# Nanobody variants against a bacterial FAA hydrolase family protein

Target sequence: MTLDELSKILTKAPFPALSGNVYCVGRNYTDHVKELKNELPKEPVIFLKAPSALRTMESSPIACADESFHHEIELVLLIGTHIAMGQKADESAIQGITLGLDLTRRDVQNELKAKGLPWTLAKSFAGSGVLHPFVAFPRGKTLDFKLFVNNDLRQTGTSSDMIFDFGFILNFLLKYQDLQPGDIIYTGTPAGVAGFRQGDEFHFESKALGIDARGRL

Starting nanobody, numbered sequentially along the chain: QVQLQESGGGLVQPGGSLRLSCAASGSTFGIDRMGWYRQDPGKGRELVALIRSGGSTEYAGSVKGRFTISRDNAKNTVYLEMSSLKPEDTAVYYCNAKKTYGDGDDAEFWGQGTQVTVSS

This is the structural model for those sequences.
Amino acid sequence: MTLDELSKILTKAPFPALSGNVYCVGRNYTDHVKELKNELPKEPVIFLKAPSALRTMESSPIACADESFHHEIELVLLIGTHIAMGQKADESAIQGITLGLDLTRRDVQNELKAKGLPWTLAKSFAGSGVLHPFVAFPRGKTLDFKLFVNNDLRQTGTSSDMIFDFGFILNFLLKYQDLQPGDIIYTGTPAGVAGFRQGDEFHFESKALGIDARGRL
Amino acid sequence: QVQLQESGGGLVQPGGSLRLSCAASGSTFGIDRMGWYRQDPGKGRELVALIRSGGSTEYAGSVKGRFTISRDNAKNTVYLEMSSLKPEDTAVYYCNAKKTYGDGDDAEFWGQGTQVTVSS
């Protein structure tokens, strides 16, 4: 599916079409820090997905997945305007939001981390970026969300538990590059990441976003 | 923190059977695998069996066909059914649970261990 075809499904008017820039934030939820007895990070961990990694909810994203692949439910921002590098931004730059999966080859990621190598092969592969269609960004609300796999609650999160909030993430990225209309940002995942099998049903739920949708892994 | 409590160990004759249980309590949300390891005195722990959230299992070659791991998600409990026990199965058996955090390090939790002795 081309980026233009994905945009027609995921970004209905008045949203901009997807630009192809897919930013991802790692280590952004407090449960990770508390249970590992780590200090809070001072800066977000940033990585990218290629646009060819993106999939809709209408088909299984990964051929022959097994439990070495993990789900990660995330809030995903859609940027609505051009912001030049070095400018300040707030949530007014966010036109849309949705739920997505940051599907991860966990065994590969662990090997790359042990060697101090970039996570690209673990995070940016065909089908690793699953997305629900974008909805209007609800201003001033705390955003709760859930992932069920085969009707079992696997992950539950709230935007108030993020270490780096949306504004912080935007301004961090703006230190290094412009943000463009159609840029998307995966904002991290809460506790409960785990393996899945080919054909497992997943269920996104968020009352704040008006999302209640099912897909196949 | 996750707390793991093993039970079901003991003395059994060769060829006998035992069932080990491990109940997880505390902050159990997000455990992505549970399993059993065993340890002889003065040696490292070796994997016996594990079970993942989706139900897939792995076994050490030495126990395959004789041991079965299972999970009761409602009770946060994992079981190891051991049959056709041999003297070489004698060890302290430890329950293990693992949480995987997205891009952070894993957390592992261990029980106190339960002795299994296979002797006539």
């Amino acid at each position: 599916m081309t980026l233009d075809e994905l945009s027609k499904i995921l970004t209905k008017a008045p949203f901009p079409a997807l630009s192809g820039n897919v930013y991802c934030v790692g280590r952004n939820y407090t449960d990770h820090v508390k249970e590992l007895k780590n200090e809070l990070p001072k800066e977000p961990v940033i990585f990218l997905k290629a646009p060819s990694a993106l999939r809709t909810m209408e088909s299984s994203p990964i051929a022959c997945a097994d439990e070495s692949f993990h789900h990660e439910i995330e809030l995903v921002l859609l940027i609505g305007t051009h912001i030049a590098m070095g400018q300040k931004a707030d949530e007014s730059a966010i036109q849309g939001i949705t739920l997505g999966l940051d599907l991860t080859r966990r065994d590969v990621q662990n090997e790359l981390k042990a060697k101090g190598l970039p996570w690209t092969l673990a995070k940016s592969f065909a089908g690793s970026g699953v997305l629900h269609p974008f909805v209007a960004f609800p201003r001033g609300k705390t955003l709760d969300f859930k992932l069920f796999v085969n009707n079992d609650l696997r992950q539950t999160g709230t935007s108030s538990d993020m270490i780096f909030d949306f504004g912080f993430i935007l301004n961090f990225l703006l230190k290094y590059q412009d943000l463009q209309p159609g840029d998307i940002i995966y904002t991290g995942t809460p506790a409960g990441v785990a393996g899945f099998r080919q054909g497992d049903e997943f269920h996104f739920e968020s009352k704040a976003l008006g999302i209640d949708a099912r897909g196949r892994l | 923190q996750v707390q793991l409590q093993e039970s079901g160990g003991g003395l059994v004759q060769p060829g006998g059977s035992l069932r080990l249980s491990c109940a997880a309590s505390g902050s159990t949300f997000g455990i992505d695998r549970m399993g059993w390891y065993r340890q002889d005195p003065g040696k490292g722990r070796e994997l016996v069996a594990l079970i993942r959230s989706g139900g897939s299992t792995e076994y050490a070659g030495s126990v395959k066909g004789r041991f079965t791991i299972s999970r009761d998600n409602a009770k946060n409990t994992v079981y190891l059914e051991m049959s056709s026990l041999k003297p070489e199965d004698t060890a302290v058996y430890y329950c293990n649970a693992k949480k995987t955090y997205g891009d952070g390090d894993d957390a592992e939790f261990w029980g106190q261990g339960t002795q299994v002795t296979v002797s006539s």

Nothing here is measured: every structure and every effect on binding is a model's prediction.

## Variant 1

Does p.Gly54Asp/p.Asp105Arg do anything to binding, with the starting nanobody as the baseline?

Prediction: Yes, it weakens it greatly, and no reliable pose emerges. In the baseline, CDR2 Gly54 hydrogen-bonds through its backbone to target Glu67 and Arg197, while CDR3 Asp105 forms a salt bridge with target Lys113. Each change could set like charges together. The baseline stays.

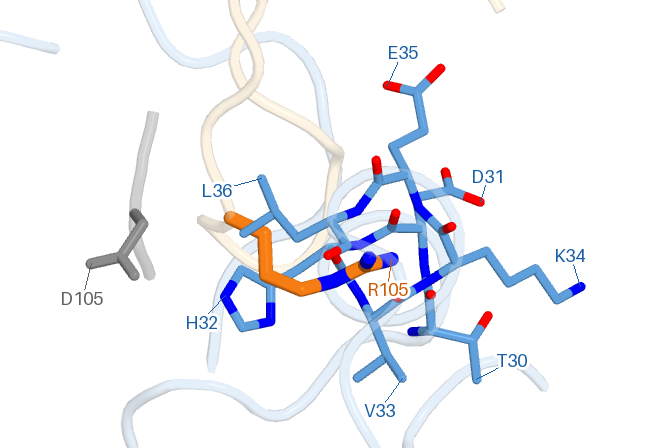
p.Asp105Arg overlaid on the baseline pose near target His32, Glu35 and Leu36, with old side chains gray, new ones orange and target residues blue. Throughout, dashed lines are the polar contacts of just the one model drawn; only those that persist from model to model count as bonds in the text.

## Variant 2

How does p.Lys98Gly/p.Thr100Asp/p.Asp105Ile affect the bound state?

Prediction: It is strongly destabilised, with no dependable pose. In CDR3, Lys98 has no steady target contact, but Thr100 rests against target His70, Arg106 and Val193. Aspartate may be costly to bury there, and Ile105 cannot pair with target Lys113. The changes are dropped.

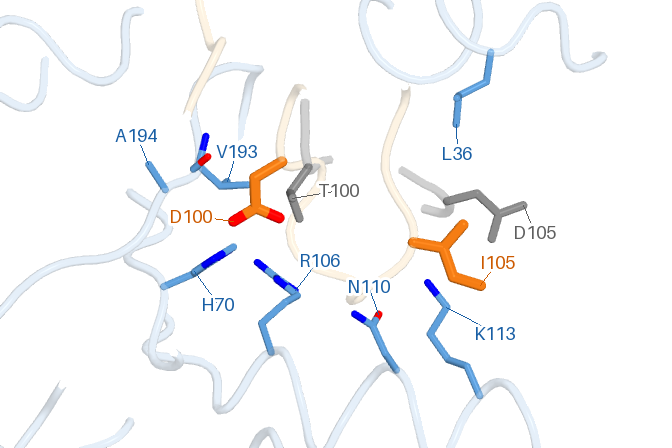
p.Thr100Asp/p.Asp105Ile overlaid on the baseline pose, with target Leu36, His70, Arg106, Lys113 and Val193.

## Variant 3

Is p.Ser27His/p.Gly55Asn/p.Lys99Tyr beneficial, detrimental or neutral?

Prediction: Highly detrimental, leaving the placement uncertain. Target Glu35 takes a hydrogen bond from CDR1 Ser27 and a salt bridge from CDR3 Lys99, whereas CDR2 Gly55 only grazes the target. Replacing both of those Glu35 partners is a plausible cause. The baseline holds.

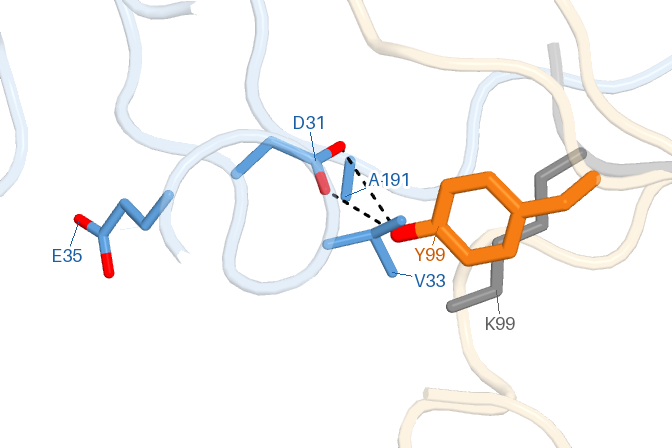
p.Lys99Tyr with target Asp31, Val33, Glu35 and Ala191.

## Variant 4

Before I order p.Phe29Val/p.Gly54Thr/p.Lys99Arg, does it hurt binding?

Prediction: No, it helps. CDR1 Val29 keeps phenylalanine's contacts with target Leu153, Gln155 and Thr156, giving up Arg154. Thr54 hydrogen-bonds to target Glu67 and reaches Phe196, though glycine's bond to Arg197 is lost. The longer Arg99 retains the salt bridge to target Glu35 and also lies against Ala191 and Gly192.

Elsewhere, the binder's Thr100 gains backbone hydrogen bonds with target Gly192 and Val193, and its Asn73 bonds to target Asp152, while Arg52 and Ser56 loosen their hold on target Glu67. No single change can be credited, and together they become the baseline.

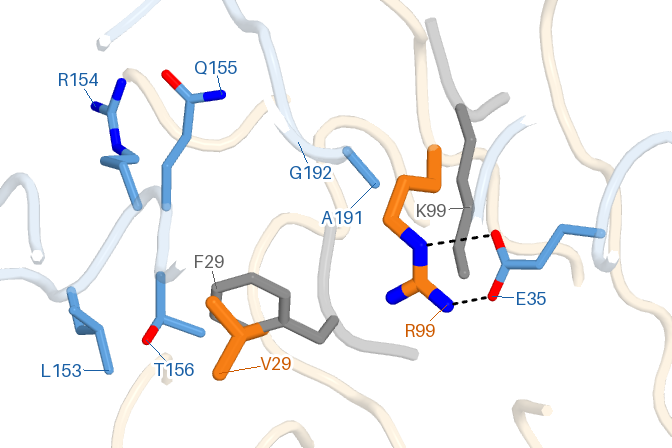
p.Phe29Val/p.Lys99Arg with target Glu35, Leu153 to Thr156, Ala191 and Gly192.

## Variant 5

Is the interaction likely to be reinforced by p.Thr100Gly/p.Asp106Glu?

Prediction: Yes, likely reinforced. Gly100 gives up side-chain contact with target Val193 but keeps the backbone bonds to Gly192 and Val193. Binder position 106 only brushes target Leu36 with either acid. Binder Ser53 now meets target Arg154, and binder Asp105 hydrogen-bonds to target His32. Glycine may let CDR3 settle more comfortably, though neither change is tested alone. Both join the baseline.

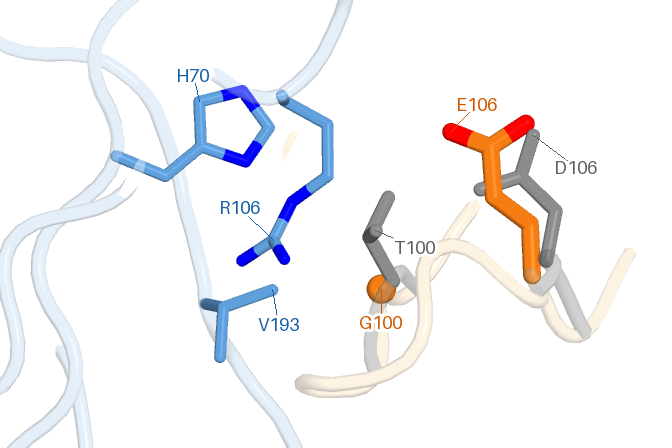
p.Thr100Gly/p.Asp106Glu with target His70, Arg106 and Val193.

## Variant 6

Would p.Thr54Ser/p.Gly102Leu/p.Asp103Glu bind any differently from the baseline?

Prediction: Yes, far more weakly, with no trustworthy pose. In CDR3, the Gly102 backbone bonds to target Arg106 and Gln109, while Asp103 pairs with target Arg27 and hydrogen-bonds to His32 and Lys113. Leucine's bulk or glutamate's extra length could upset this network, and Ser54 lacks a methyl group that may help it meet target Phe196. The baseline stays.

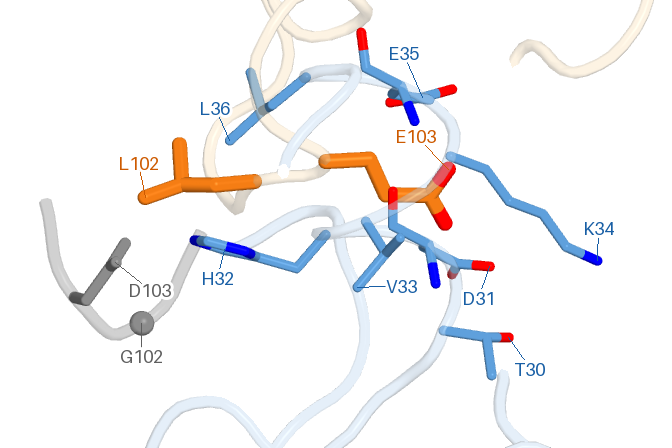
p.Gly102Leu/p.Asp103Glu overlaid on the baseline pose, with target Thr30 to Leu36.

## Variant 7

Does p.Val29Phe/p.Thr54Gly/p.Gly104Trp do anything to binding at all?

Prediction: Yes, it weakens it sharply, and the pose is unresolved. Phe29 and Gly54 restore starting residues, undoing Thr54's side-chain contacts with target Glu67 and Phe196. CDR3 Gly104 lies close to target Arg106, Gln109, Asn110 and Lys113. Since the starting nanobody docks with both restored residues, crowding by tryptophan is the likelier suspect. Nothing is kept.

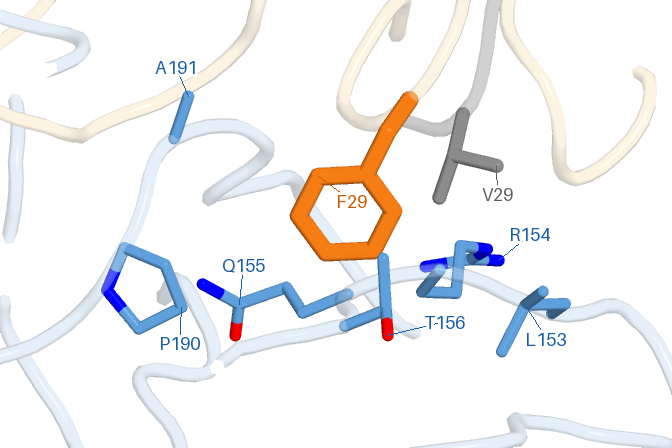
p.Val29Phe overlaid on the baseline pose, with target Leu153 to Thr156 and Ala191.

## Variant 8

How would you characterise the impact of p.Ser53Trp/p.Thr54Tyr/p.Asp103Trp on the bound state?

Prediction: It is severely destabilised, and no convincing complex forms. Large aromatics replace the small CDR2 residues that meet target Arg154, Glu67 and Phe196, and Trp103 cannot make aspartate's salt bridge to target Arg27. Both crowding and lost polar bonds could contribute. The baseline holds.

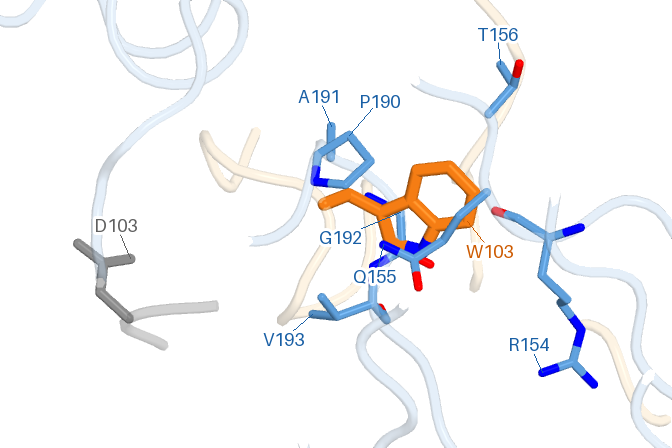
p.Asp103Trp overlaid on the baseline pose, with target Arg154 to Thr156 and Pro190 to Val193.

## Variant 9

Which label fits p.Ser56Gly/p.Arg99Met: beneficial, detrimental or neutral?

Prediction: Detrimental. CDR2 Gly56 loses serine's hydrogen bond to target Glu67. Met99 still touches target Ala191 but, being uncharged, forfeits the Glu35 salt bridge. Binder Tyr101 also loses its hydrogen bonds to target Asp31 and Glu35. A new salt bridge from binder Arg52 to target Glu67 apparently cannot compensate, and the changes are dropped.

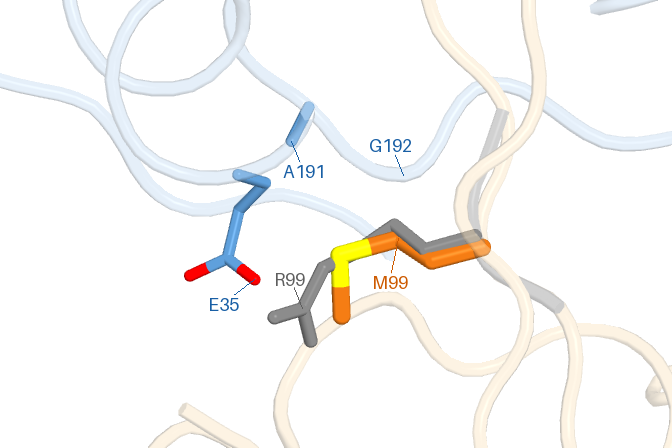
p.Arg99Met with target Glu35, Ala191 and Gly192.

## Variant 10

Before p.Val29Phe/p.Asp32Glu goes on the order sheet, does it hurt binding?

Prediction: Yes, binding suffers. Phe29 keeps target Leu153 and Thr156 but trades Gln155 for Ala191, while CDR1 Glu32 touches target Ala194 just as aspartate does. Binder Ser53 loses target Arg154, yet Gly30 and Thr54 gain backbone bonds to the target, so the contacts offer no clear explanation. The baseline stays.

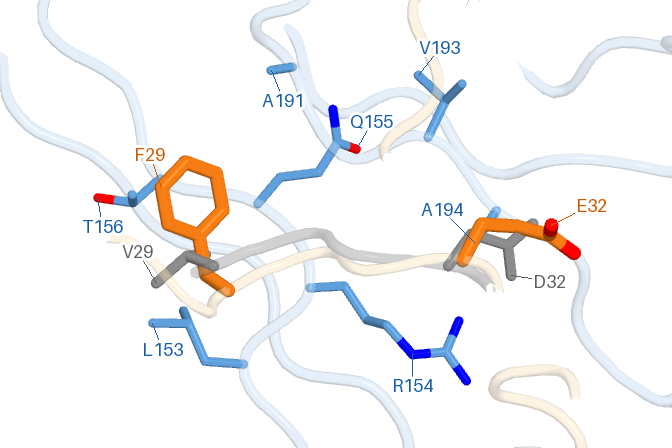
p.Val29Phe/p.Asp32Glu with target Leu153 to Thr156, Ala191 and Ala194.

## Variant 11

Is p.Gly30Ser/p.Ala107Ile/p.Phe109Asn likely to reinforce the interaction?

Prediction: No, it likely undermines it badly. CDR1 Ser30 gains a backbone bond with target Arg154, and CDR3 Ile107 adds target Leu36 to alanine's contact with Glu35. Asn109 loses phenylalanine's faint touch on that glutamate. However, binder Val29 leaves target Leu153, Gln155 and Thr156 for Ala191, suggesting that the new contacts come at the cost of displacing CDR1. Nothing is kept.

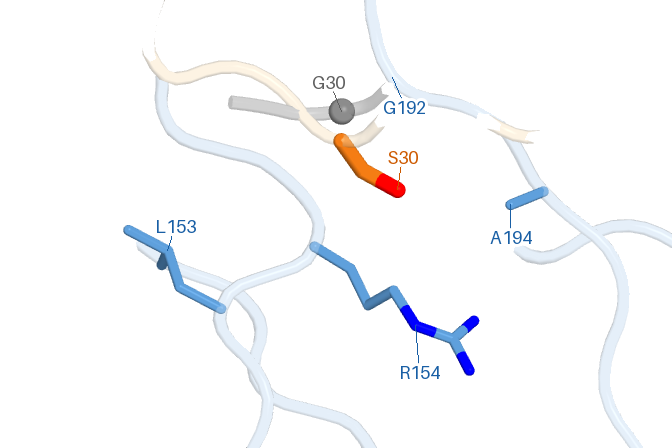
p.Gly30Ser with target Leu153, Arg154, Gly192 and Ala194.

## Variant 12

Would p.Arg99Lys/p.Asp103Ile/p.Glu106Arg leave the nanobody binding any differently?

Prediction: Yes, much more weakly, without a settled pose. Lys99 can pair with target Glu35, as the starting design shows, and binder position 106 is peripheral. Suspicion therefore falls mainly on Ile103, whose side chain cannot bond to target Arg27 or His32, although the charge reversal at 106 may contribute. The baseline holds.

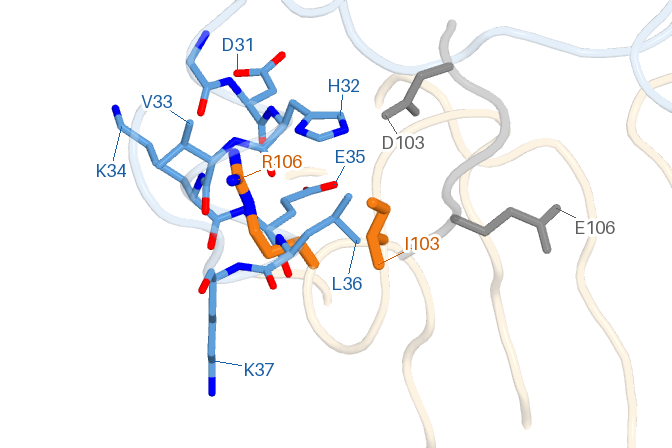
p.Asp103Ile/p.Glu106Arg overlaid on the baseline pose, with target Thr30 to Lys37.

## Variant 13

Does p.Arg52Thr/p.Ser53Arg/p.Ala107Gly have any effect on binding?

Prediction: Yes, it weakens it. Binder position 52 only skims target Glu67 with either residue. Arg53 gains a salt bridge with target Asp152 but brings its positive charge close to target Arg154, which may cancel the benefit. Gly107 also loses alanine's contact with target Glu35. The changes are dropped.

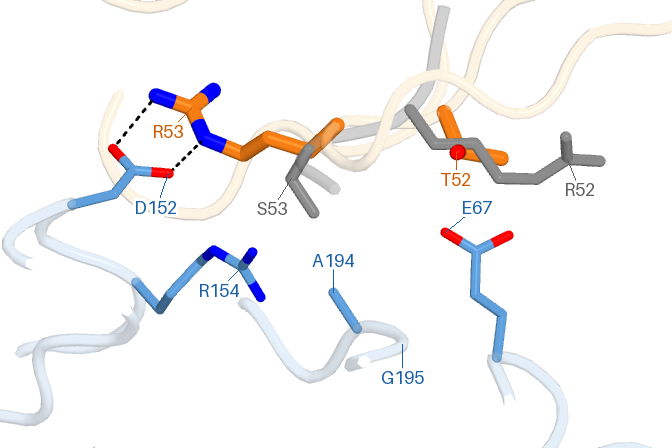
p.Arg52Thr/p.Ser53Arg with target Glu67, Asp152 and Arg154.

## Variant 14

What does p.Tyr101Thr/p.Gly102Ser do to the bound state?

Prediction: It is greatly destabilised. CDR3 Tyr101 nestles against target Asp31, His32, Glu35, Leu36 and Ala191, hydrogen-bonding to Glu35 and the Asp31 backbone; the short threonine makes only glancing contact. Ser102 preserves the backbone bonds to target Arg106 and Gln109, so losing the aromatic ring is the likelier cause. Binder Gly100, Asp103 and Asp105 lose hydrogen bonds too. The baseline stays.

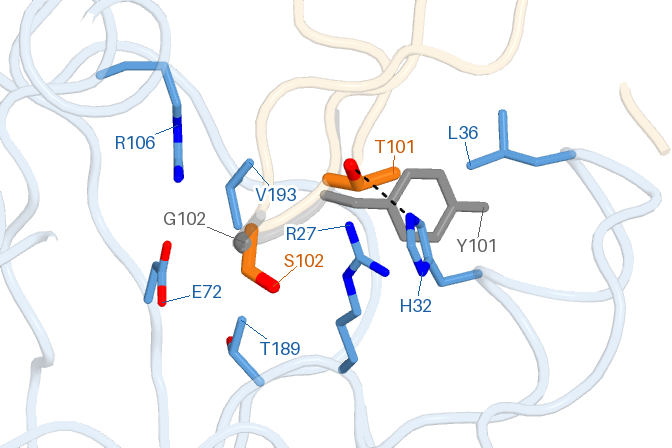
p.Tyr101Thr/p.Gly102Ser with target Arg27, His32, Leu36, Arg106 and Val193.

## Variant 15

Would you label p.Asp32Ser/p.Arg99Asn beneficial, detrimental or neutral?

Prediction: Strongly detrimental, with no credible pose. Ser32 shrinks the side chain that meets target Ala194, and the short, neutral Asn99 cannot form a salt bridge with target Glu35. Met99 also lacks that charge yet keeps a pose, so lost reach or the change at 32 may matter as well. Neither change is kept.

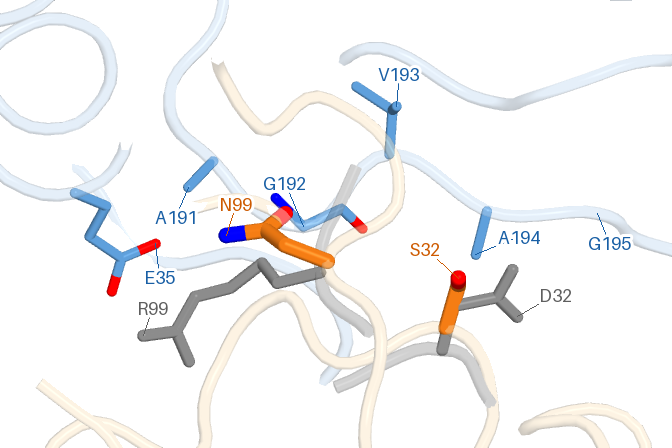
p.Asp32Ser/p.Arg99Asn overlaid on the baseline pose, with target Glu35 and Ala191 to Gly195.

## The resulting design

The best design is variant 5, carrying p.Phe29Val/p.Gly54Thr/p.Lys99Arg/p.Thr100Gly/p.Asp106Glu. It is predicted to bind far better than the starting nanobody, with a confidently modelled interface.

Final sequence: QVQLQESGGGLVQPGGSLRLSCAASGSTVGIDRMGWYRQDPGKGRELVALIRSTGSTEYAGSVKGRFTISRDNAKNTVYLEMSSLKPEDTAVYYCNAKRGYGDGDEAEFWGQGTQVTVSS

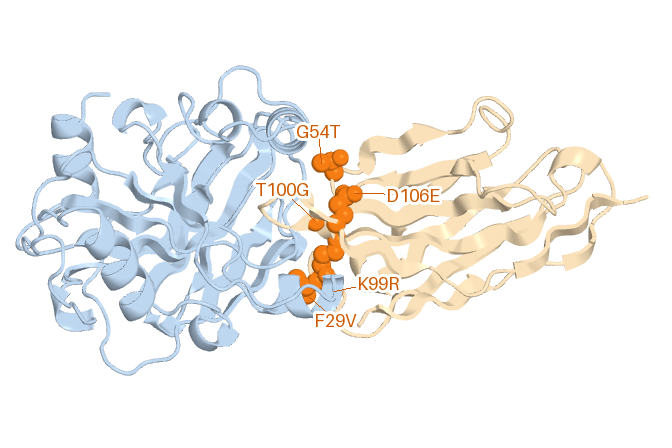
The whole final complex, with the target pale blue, the binder pale orange and side chains that differ from the start as orange spheres.

## What this target wants

Because changes always come in groups, preferences at individual positions are inferences. The predictions favor an interface carried mainly by CDR3. Binder position 99 suits a long, positive side chain, here arginine, for target Glu35, and 101 suits tyrosine against the target's Asp31 to Leu36 stretch. Glycines at 100 and 102 offer backbone bonds to target Gly192, Val193, Arg106 and Gln109. Aspartates at 103 and 105 meet the charges of target Arg27 and Lys113.

Around this core, the predictions favor compact residues: binder Val29 against target Leu153, Gln155 and Thr156, Ser53 beside target Arg154, and the hydroxyls of Thr54 and Ser56 for target Glu67. They argue against bulk at binder positions 53, 54, 102 and 104, removing the charges at 99, 103 or 105, shrinking Tyr101, and gaining a salt bridge at the price of a like-charged neighbor.